# Fitting a minibinder to a Nocardia DUF6301 protein

Let's begin with a phenylalanine. It sits on a strand of our target, a DUF6301 family protein from Nocardia, with another phenylalanine and a tyrosine close by and charged residues around them. This aromatic patch was the surface facing our 66-residue minibinder.

The target sequence, possibly one domain of the protein: MYADIEGAVRLVRHAAEFEWTWSESDLRDFSLRVNWRLEFIQDGAAKLVTDFAVNRRDARVFLFHSRIEYISAPVSDVIVPKGRDVADQALWRFRDLGSALSEGLGMPYQVREFSSGDEIFWKLSKVVVALMRSSRAVHMFIYSPQRWELDEEMRRQDAETQELYEEE

The starting binder: MKISELELKLKQGKMDVDDFLKEMKGLSADEQLEILRELAKKLDDPKQAEKVFQIINQIEENRAAQ

This is the structural model for those sequences.
Amino acid sequence: MYADIEGAVRLVRHAAEFEWTWSESDLRDFSLRVNWRLEFIQDGAAKLVTDFAVNRRDARVFLFHSRIEYISAPVSDVIVPKGRDVADQALWRFRDLGSALSEGLGMPYQVREFSSGDEIFWKLSKVVVALMRSSRAVHMFIYSPQRWELDEEMRRQDAETQELYEEE
Amino acid sequence: MKISELELKLKQGKMDVDDFLKEMKGLSADEQLEILRELAKKLDDPKQAEKVFQIINQIEENRAAQ
Repeated sequence: MYADIEGAVRLVRHAAEFEWTWSESDLRDFSLRVNWRLEFIQDGAAKLVTDFAVNRRDARVFLFHSRIEYISAPVSDVIVPKGRDVADQALWRFRDLGSALSEGLGMPYQVREFSSGDEIFWKLSKVVVALMRSSRAVHMFIYSPQRWELDEEMRRQDAETQELYEEE
Repeated sequence: MKISELELKLKQGKMDVDDFLKEMKGLSADEQLEILRELAKKLDDPKQAEKVFQIINQIEENRAAQ
């Protein structure tokens, strides 16, 4: 499993500098800045083609009411057949990417570890950058701040609800 | 139950996307995608809209793997 560390660092640099409005219209200007090809914009989704040196180059955008919620793209190879070796490689690539991004961005805002995967978050002035490991790949996420705050609020509410049921 | 009635229930918060998918299970992947893409335009709840987005991506990924 290969990870495009240099590509990931370039993406974060561009995302941090970009003048986001978080309207879907940003996608044309952002694609030109990062040299990605914009394939389509539809209600609910957009797709771009990345320039990363990996086997899957589909960047997927969640749109809600013409606003960008997040952009996600694989920054490693995506290996469809599951296996222990693939999961181990995804973990090693996640650690390599996490170290490289932390050198550029500083200390992560939050780190989450689950049996199903790991997540690292960096909170920047205009974006929240995330690195997410599955058993098959490592993806980078570029969050709008508004979407990030919604996710944090929902997680807080879910944790409170889970505590009540577990105390039963 | 008609698909339009299920869509209304989903939009009103009277069912979730997972329940909606169970009602569509007899449809082809192409029919499911068409309905889900139209549904994504109509949803007012961002969490439900994201579930639809993720399901569309999953169906497309499963088709590409075959």

Every structure and binding effect here was computed, and none was measured.

That phenylalanine was target F62. From the binder's fourth helix, A49, E50 and F53 all rested against it, while P46 touched target F64. Farther along that helix, binder N57, E60 and E61 met the target's R60 and R56. We'll compare each mutant with the parent sequence, meaning the best design up to that point.

## E61D

The first mutant, E61D, was predicted to be neutral, so the parent sequence stayed. Late in the binder's fourth helix, the glutamate had formed a salt bridge with target R56. The shorter aspartate paired with target R60 instead and came near the like charge of target D58. One ion pair seemed roughly as good as the other.

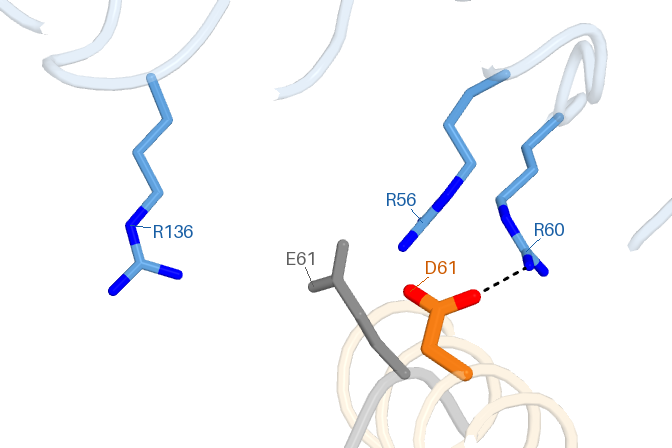
Binder E61D with target R56, R60 and R136, showing the old side chain in gray, the new one in orange and target residues in blue. Only one of the repeated predictions is pictured each time, with dashes for its possible hydrogen bonds; some don't hold up in repeat predictions, and the text doesn't count them.

## K47E

Reversing a charge with K47E made no predicted difference, and the change was dropped. Near the start of the same helix, the lysine had lain against target M154, whereas the glutamate found no lasting partner. Binder E60 picked up packing with target R60. The methionine contact was apparently dispensable.

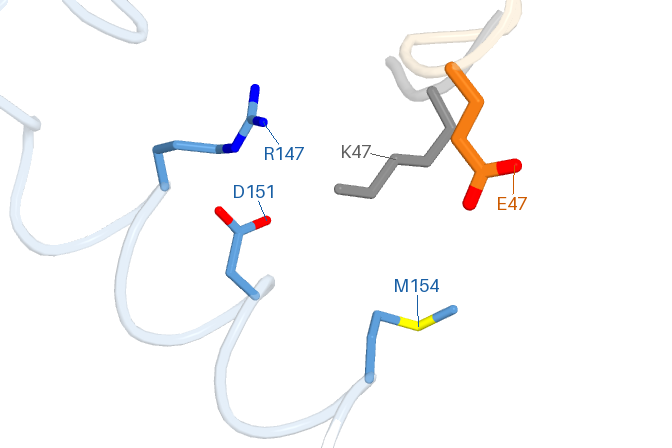
Binder K47E with target R147, D151 and M154.

## P46L

Next door, P46L brought a predicted gain and entered the parent sequence. Proline had reached only target F64, but leucine also lay against target F62 and E69, and binder E60 again packed against target R60. A longer nonpolar side chain probably covered more of the aromatic patch.

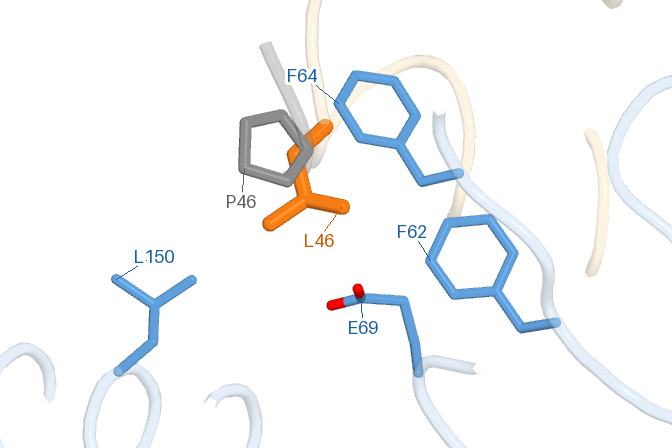
Binder P46L with target F62, F64, E69 and L150.

## F53A

F53A produced a large predicted loss and was discarded. From the middle of the fourth helix, the ring had spanned target A45, R60, V61, F62 and Y70. Alanine kept only F62. A methyl group could hardly cover that stretch of strands, which suggested that the ring was an anchor.

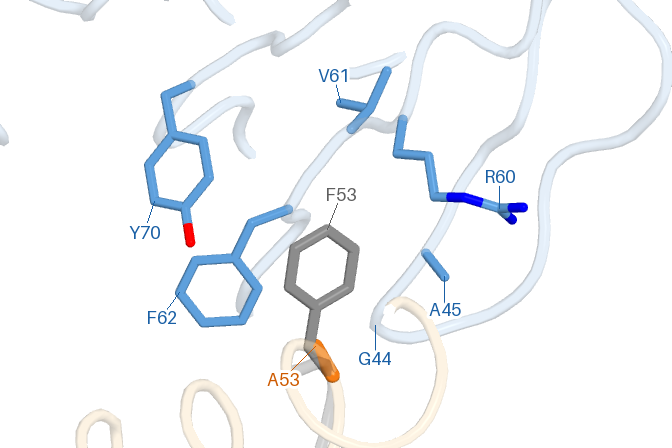
Binder F53A with target G44, A45, R60, V61, F62 and Y70.

## R37I

In the binder's third helix, R37I was predicted to be neutral and was not kept. Arginine had only grazed target Q42 and D43, and isoleucine just brushed Q42. There seemed to be little here to lose.

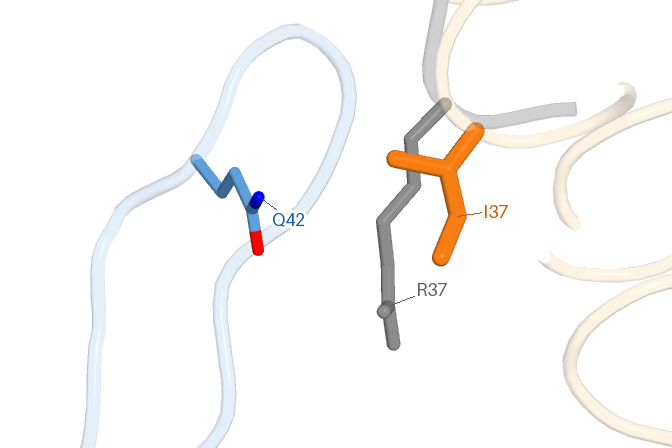
Binder R37I with target Q42.

## E61D alongside L46

E61D came up again, now with binder L46 in place, and again gave neither a predicted gain nor a loss. The glutamate had only skimmed target R56 and V78, while the aspartate formed salt bridges with target R56 and R60, close to the negative D58.

Binder E60 gained a salt bridge to target K47, and the binder's own K47 drew near the positive target R147. Meanwhile target R60 lost its hydrogen bond from binder N57 and its packing with binder E60. These exchanges may have cancelled out, and the parent sequence stood.

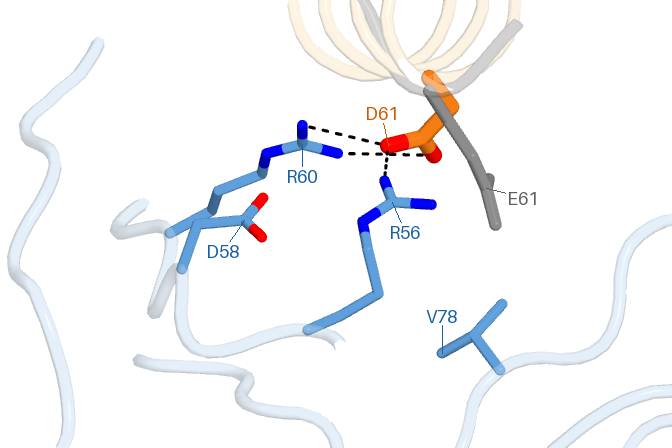
Binder E61D with target R56, D58, R60 and V78.

## R37N

The calculation was indifferent to R37N, so arginine stayed. Like isoleucine, asparagine kept only a glancing touch on target Q42. A backbone hydrogen bond appeared between binder E61 and target R56, to no evident benefit. Charged, nonpolar and polar side chains had now all fared alike at binder position 37.

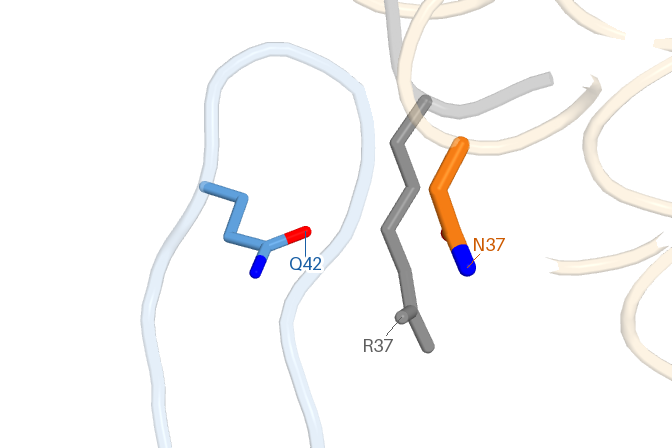
Binder R37N with target Q42.

## D45L, L46W and E61W

Together, D45L, L46W and E61W were strongly disfavored by the calculation and were rejected. In the parent sequence, D45 had brushed target F64 from the loop before the fourth helix, L46 had covered target F62, F64 and E69, and E61 had skimmed target R56 and V78. The mutant could not be placed reliably on the target, leaving no new contacts to read. Added bulk or lost charge might have been responsible, but no single change could be blamed.

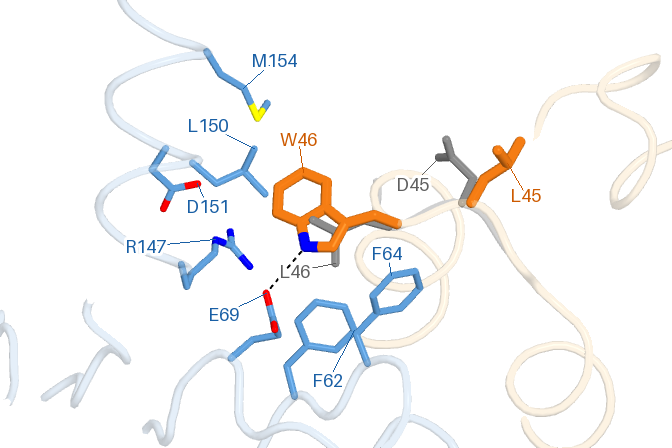
Binder L46W and D45L with target F62, F64, E69, R147, L150, D151 and M154.

## A64I

Near the end of the fourth helix, A64I left predicted binding about where it was and went no further. Both side chains only just reached target R56, so the extra bulk apparently found little to cover. Binder N57 lost its hydrogen bond to target R60 at no clear cost.

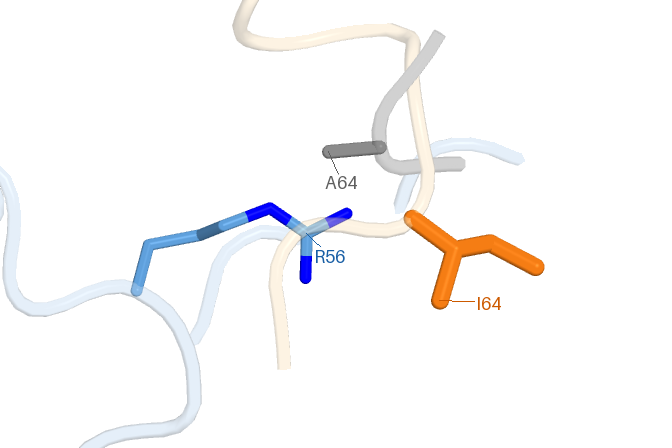
Binder A64I with target R56.

## F53I

F53I was predicted to weaken binding, though less severely than alanine had, and phenylalanine stayed. Isoleucine held on to target A45 and F62 and added G44, but gave up R60, V61 and Y70. Binder E60 also lost its packing on target R60.

Elsewhere, binder L46 reached target L150, and binder K47 paired with target D151 while nearing the like charge of R147. None of that made up the difference. Being hydrophobic was apparently not enough at position 53, where the breadth of a ring seemed to matter.

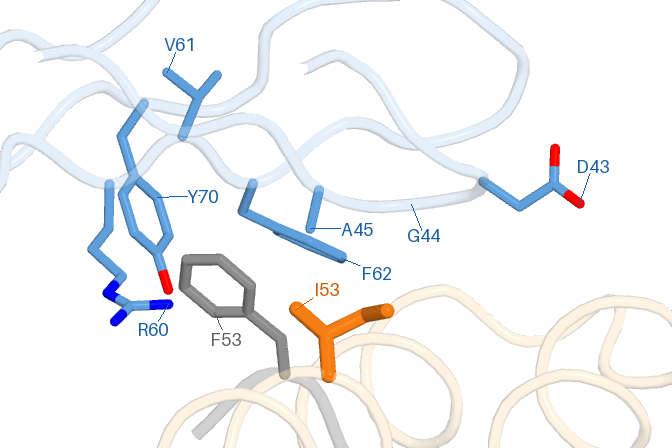
Binder F53I with target D43, G44, A45, R60, V61, F62 and Y70.

## I56R

I56R was predicted to strengthen binding and joined the parent sequence. One helical turn beyond binder F53, the isoleucine had made no persistent contact. Arginine reached across to hydrogen-bond with the backbone of target Q42 and D43.

The third helix settled against that spot too, with binder R37 packing against both residues and binder A40 against D43. Arginine's long reach and hydrogen-bond donors suit exposed backbone carbonyls, and it plausibly fastened this edge of the interface.

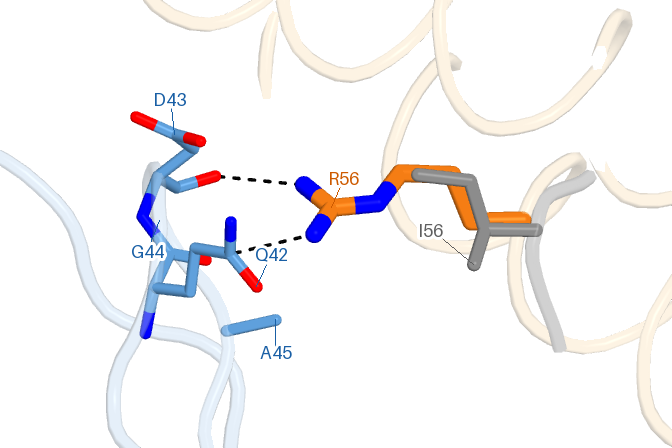
Binder I56R with target Q42, D43, G44 and A45.

## K47R

K47R was predicted to be neutral and was set aside. In this parent sequence the binder's lysine had no regular partner, and arginine restored packing against target M154. Gaining that contact seemed to matter as little as losing it had.

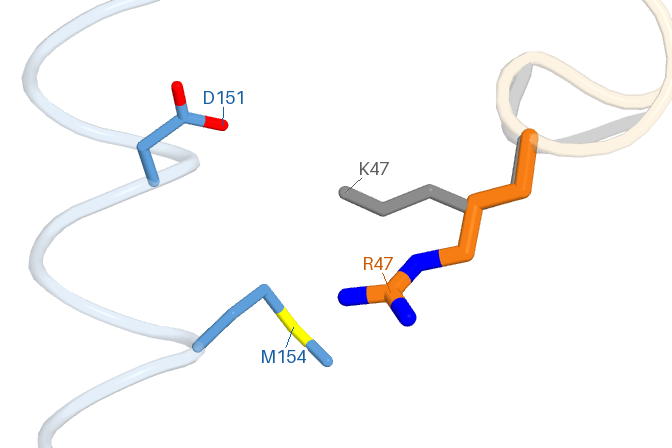
Binder K47R with target D151 and M154.

## M24I

Over in the binder's second helix, M24I had no clear predicted effect, and methionine remained. Neither side chain engaged the target consistently. A hydrogen bond between binder D44 and target H65 disappeared without apparent penalty.

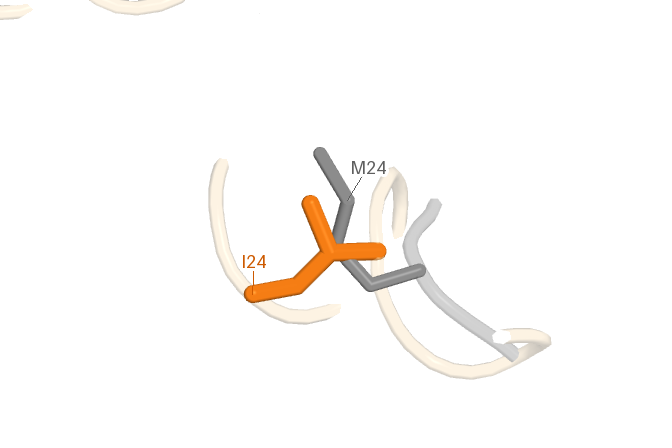
Binder M24I, with the old binder laid onto the new pose and no target residue near enough to draw.

## L21M

L21M, in the same helix, was neither favored nor disfavored by the calculation and was not adopted. It exchanged one nonpolar side chain for another, and neither stayed in contact with the target.

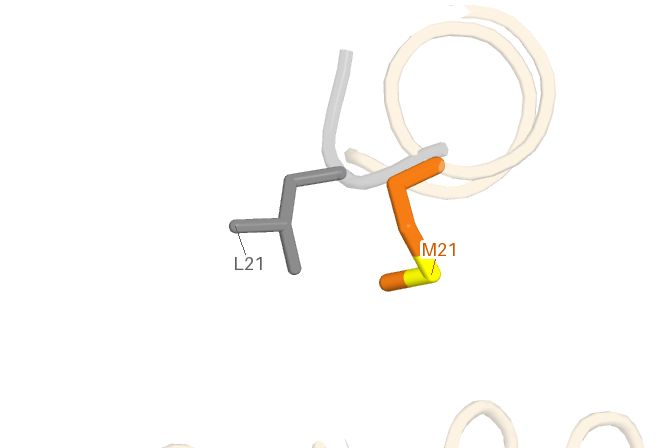
Binder L21M, with the old binder overlaid on the new pose and no target residue within drawing range.

## E50D

Back at the aromatic patch, E50D was predicted to be neutral, so glutamate stayed. Aspartate did the same jobs, packing against target F62 and Y70, hydrogen-bonding to Y70 and forming a salt bridge with target R147. A carboxylate of either length seemed to serve.

Elsewhere, binder E61 gained packing on target V78 and binder N62 a hydrogen bond to target R136, while binder R56 let go of the backbone of target Q42.

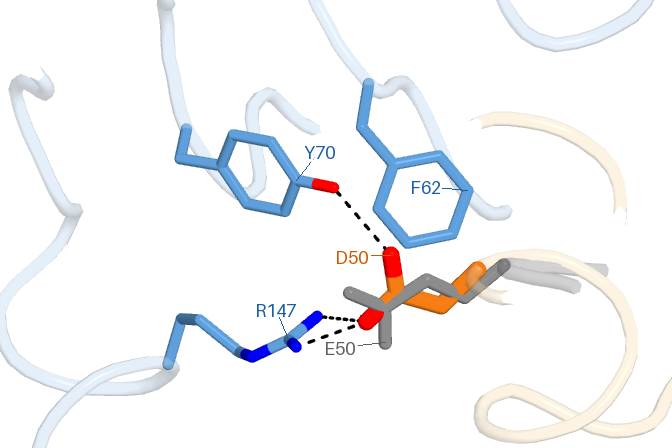
Binder E50D with target F62, Y70 and R147.

## E7K, E23D and E61D

The combination of E7K, E23D and E61D was predicted to be beneficial, and all three entered the parent sequence. Binder positions 7 and 23, in the first and second helices, had no sustained target contact before or after. Position 61 traded a salt bridge with target R136 for one with target R60. That arginine also gained a backbone hydrogen bond with binder N57 and lost its packing with binder E60.

You might want to credit E61D, but alone it had twice been predicted to be neutral in earlier backgrounds. The contacts did not settle which change helped.

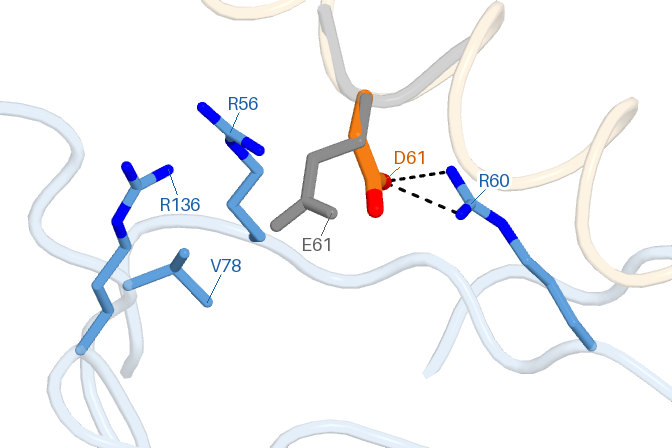
Binder E61D with target R56, R60, V78 and R136.

## A49R

A49R gave a predicted loss and was left behind. In the fourth helix, arginine lay against target F62 and F64 just as alanine had. Binder A40 came away from target D43, while binder D61 gained a salt bridge with target R56. Those shifts did not clearly explain the result, though a long, charged side chain may have fitted poorly in a snug nonpolar spot.

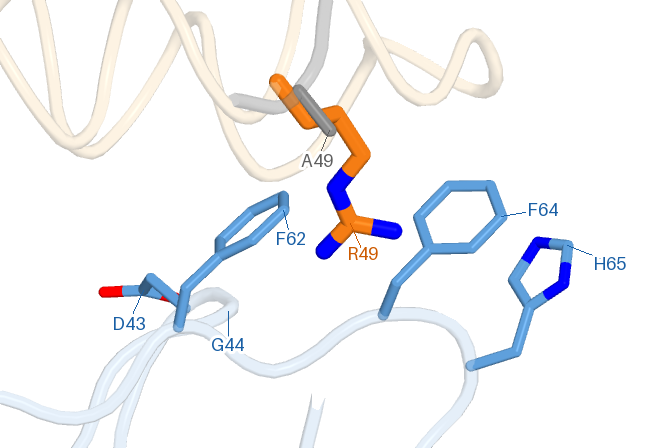
Binder A49R with target D43, G44, F62, F64 and H65.

## A40L, L46F and K47R

Combining A40L, L46F and K47R was predicted to be strongly deleterious, and the parent sequence stood. Binder position 40 moved from target D43 to G44. Phenylalanine at 46 kept leucine's partners and added target R147 and L150, while position 47 went from packing against target M154 to grazing it.

Binder R56 gained packing with target F40 but lost its hydrogen bond to the backbone of target Q42. Binder D44 lost its hydrogen bond to target H65, and binder E50 its packing on target Y70. Since K47R alone had earlier been predicted to be neutral, crowding at 40 or 46 seemed the likelier cause, though neither change was isolated.

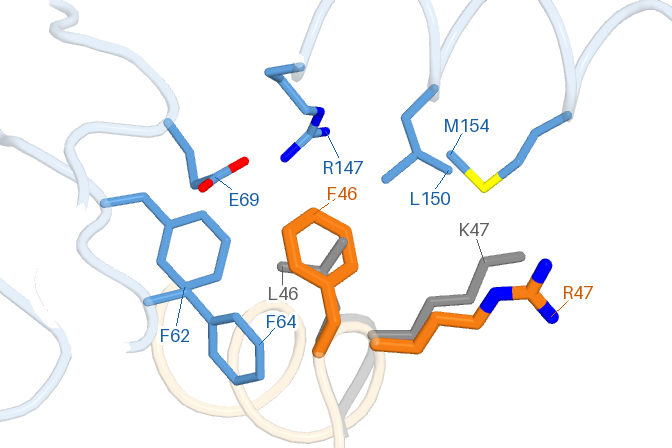
Binder L46F and K47R with target F62, F64, E69, R147, L150 and M154.

## The resulting design

The best design overall carried E7K, E23D, P46L, I56R and E61D. It showed a large predicted gain over the start, and its interface was modelled with confidence.

Its sequence: MKISELKLKLKQGKMDVDDFLKDMKGLSADEQLEILRELAKKLDDLKQAEKVFQIRNQIEDNRAAQ

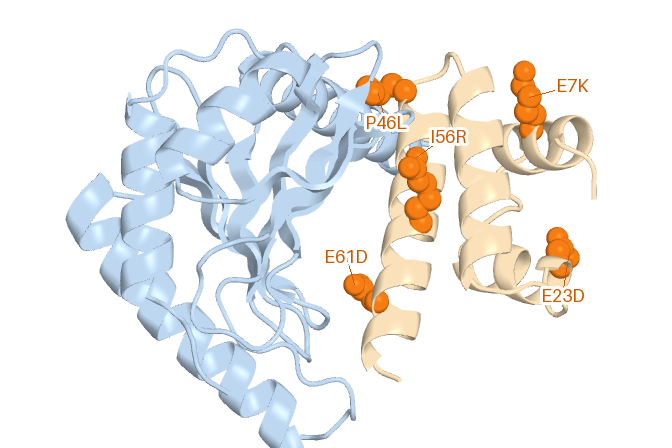
The whole final complex, with the target in pale blue, the binder in pale orange and side chains that differ from the start as orange spheres.

So what did this target want? The predictions favored a fourth helix laid across target F62, F64 and Y70, with a broad phenylalanine at binder position 53, leucine at 46 and a small alanine at 49. Beside these, an acid of either length at binder 50 met target Y70 and R147, and arginine at binder 56 reached the backbone of target Q42 and D43. Binder N57 and D61 engaged target R60, although the aspartate's own contribution remained uncertain.

Binder positions 21, 24, 37, 47 and 64 tolerated the changes tried. The calculation disfavored smaller side chains at 53, arginine at 49, and both combinations that put an aromatic ring at 46 alongside other bulky changes.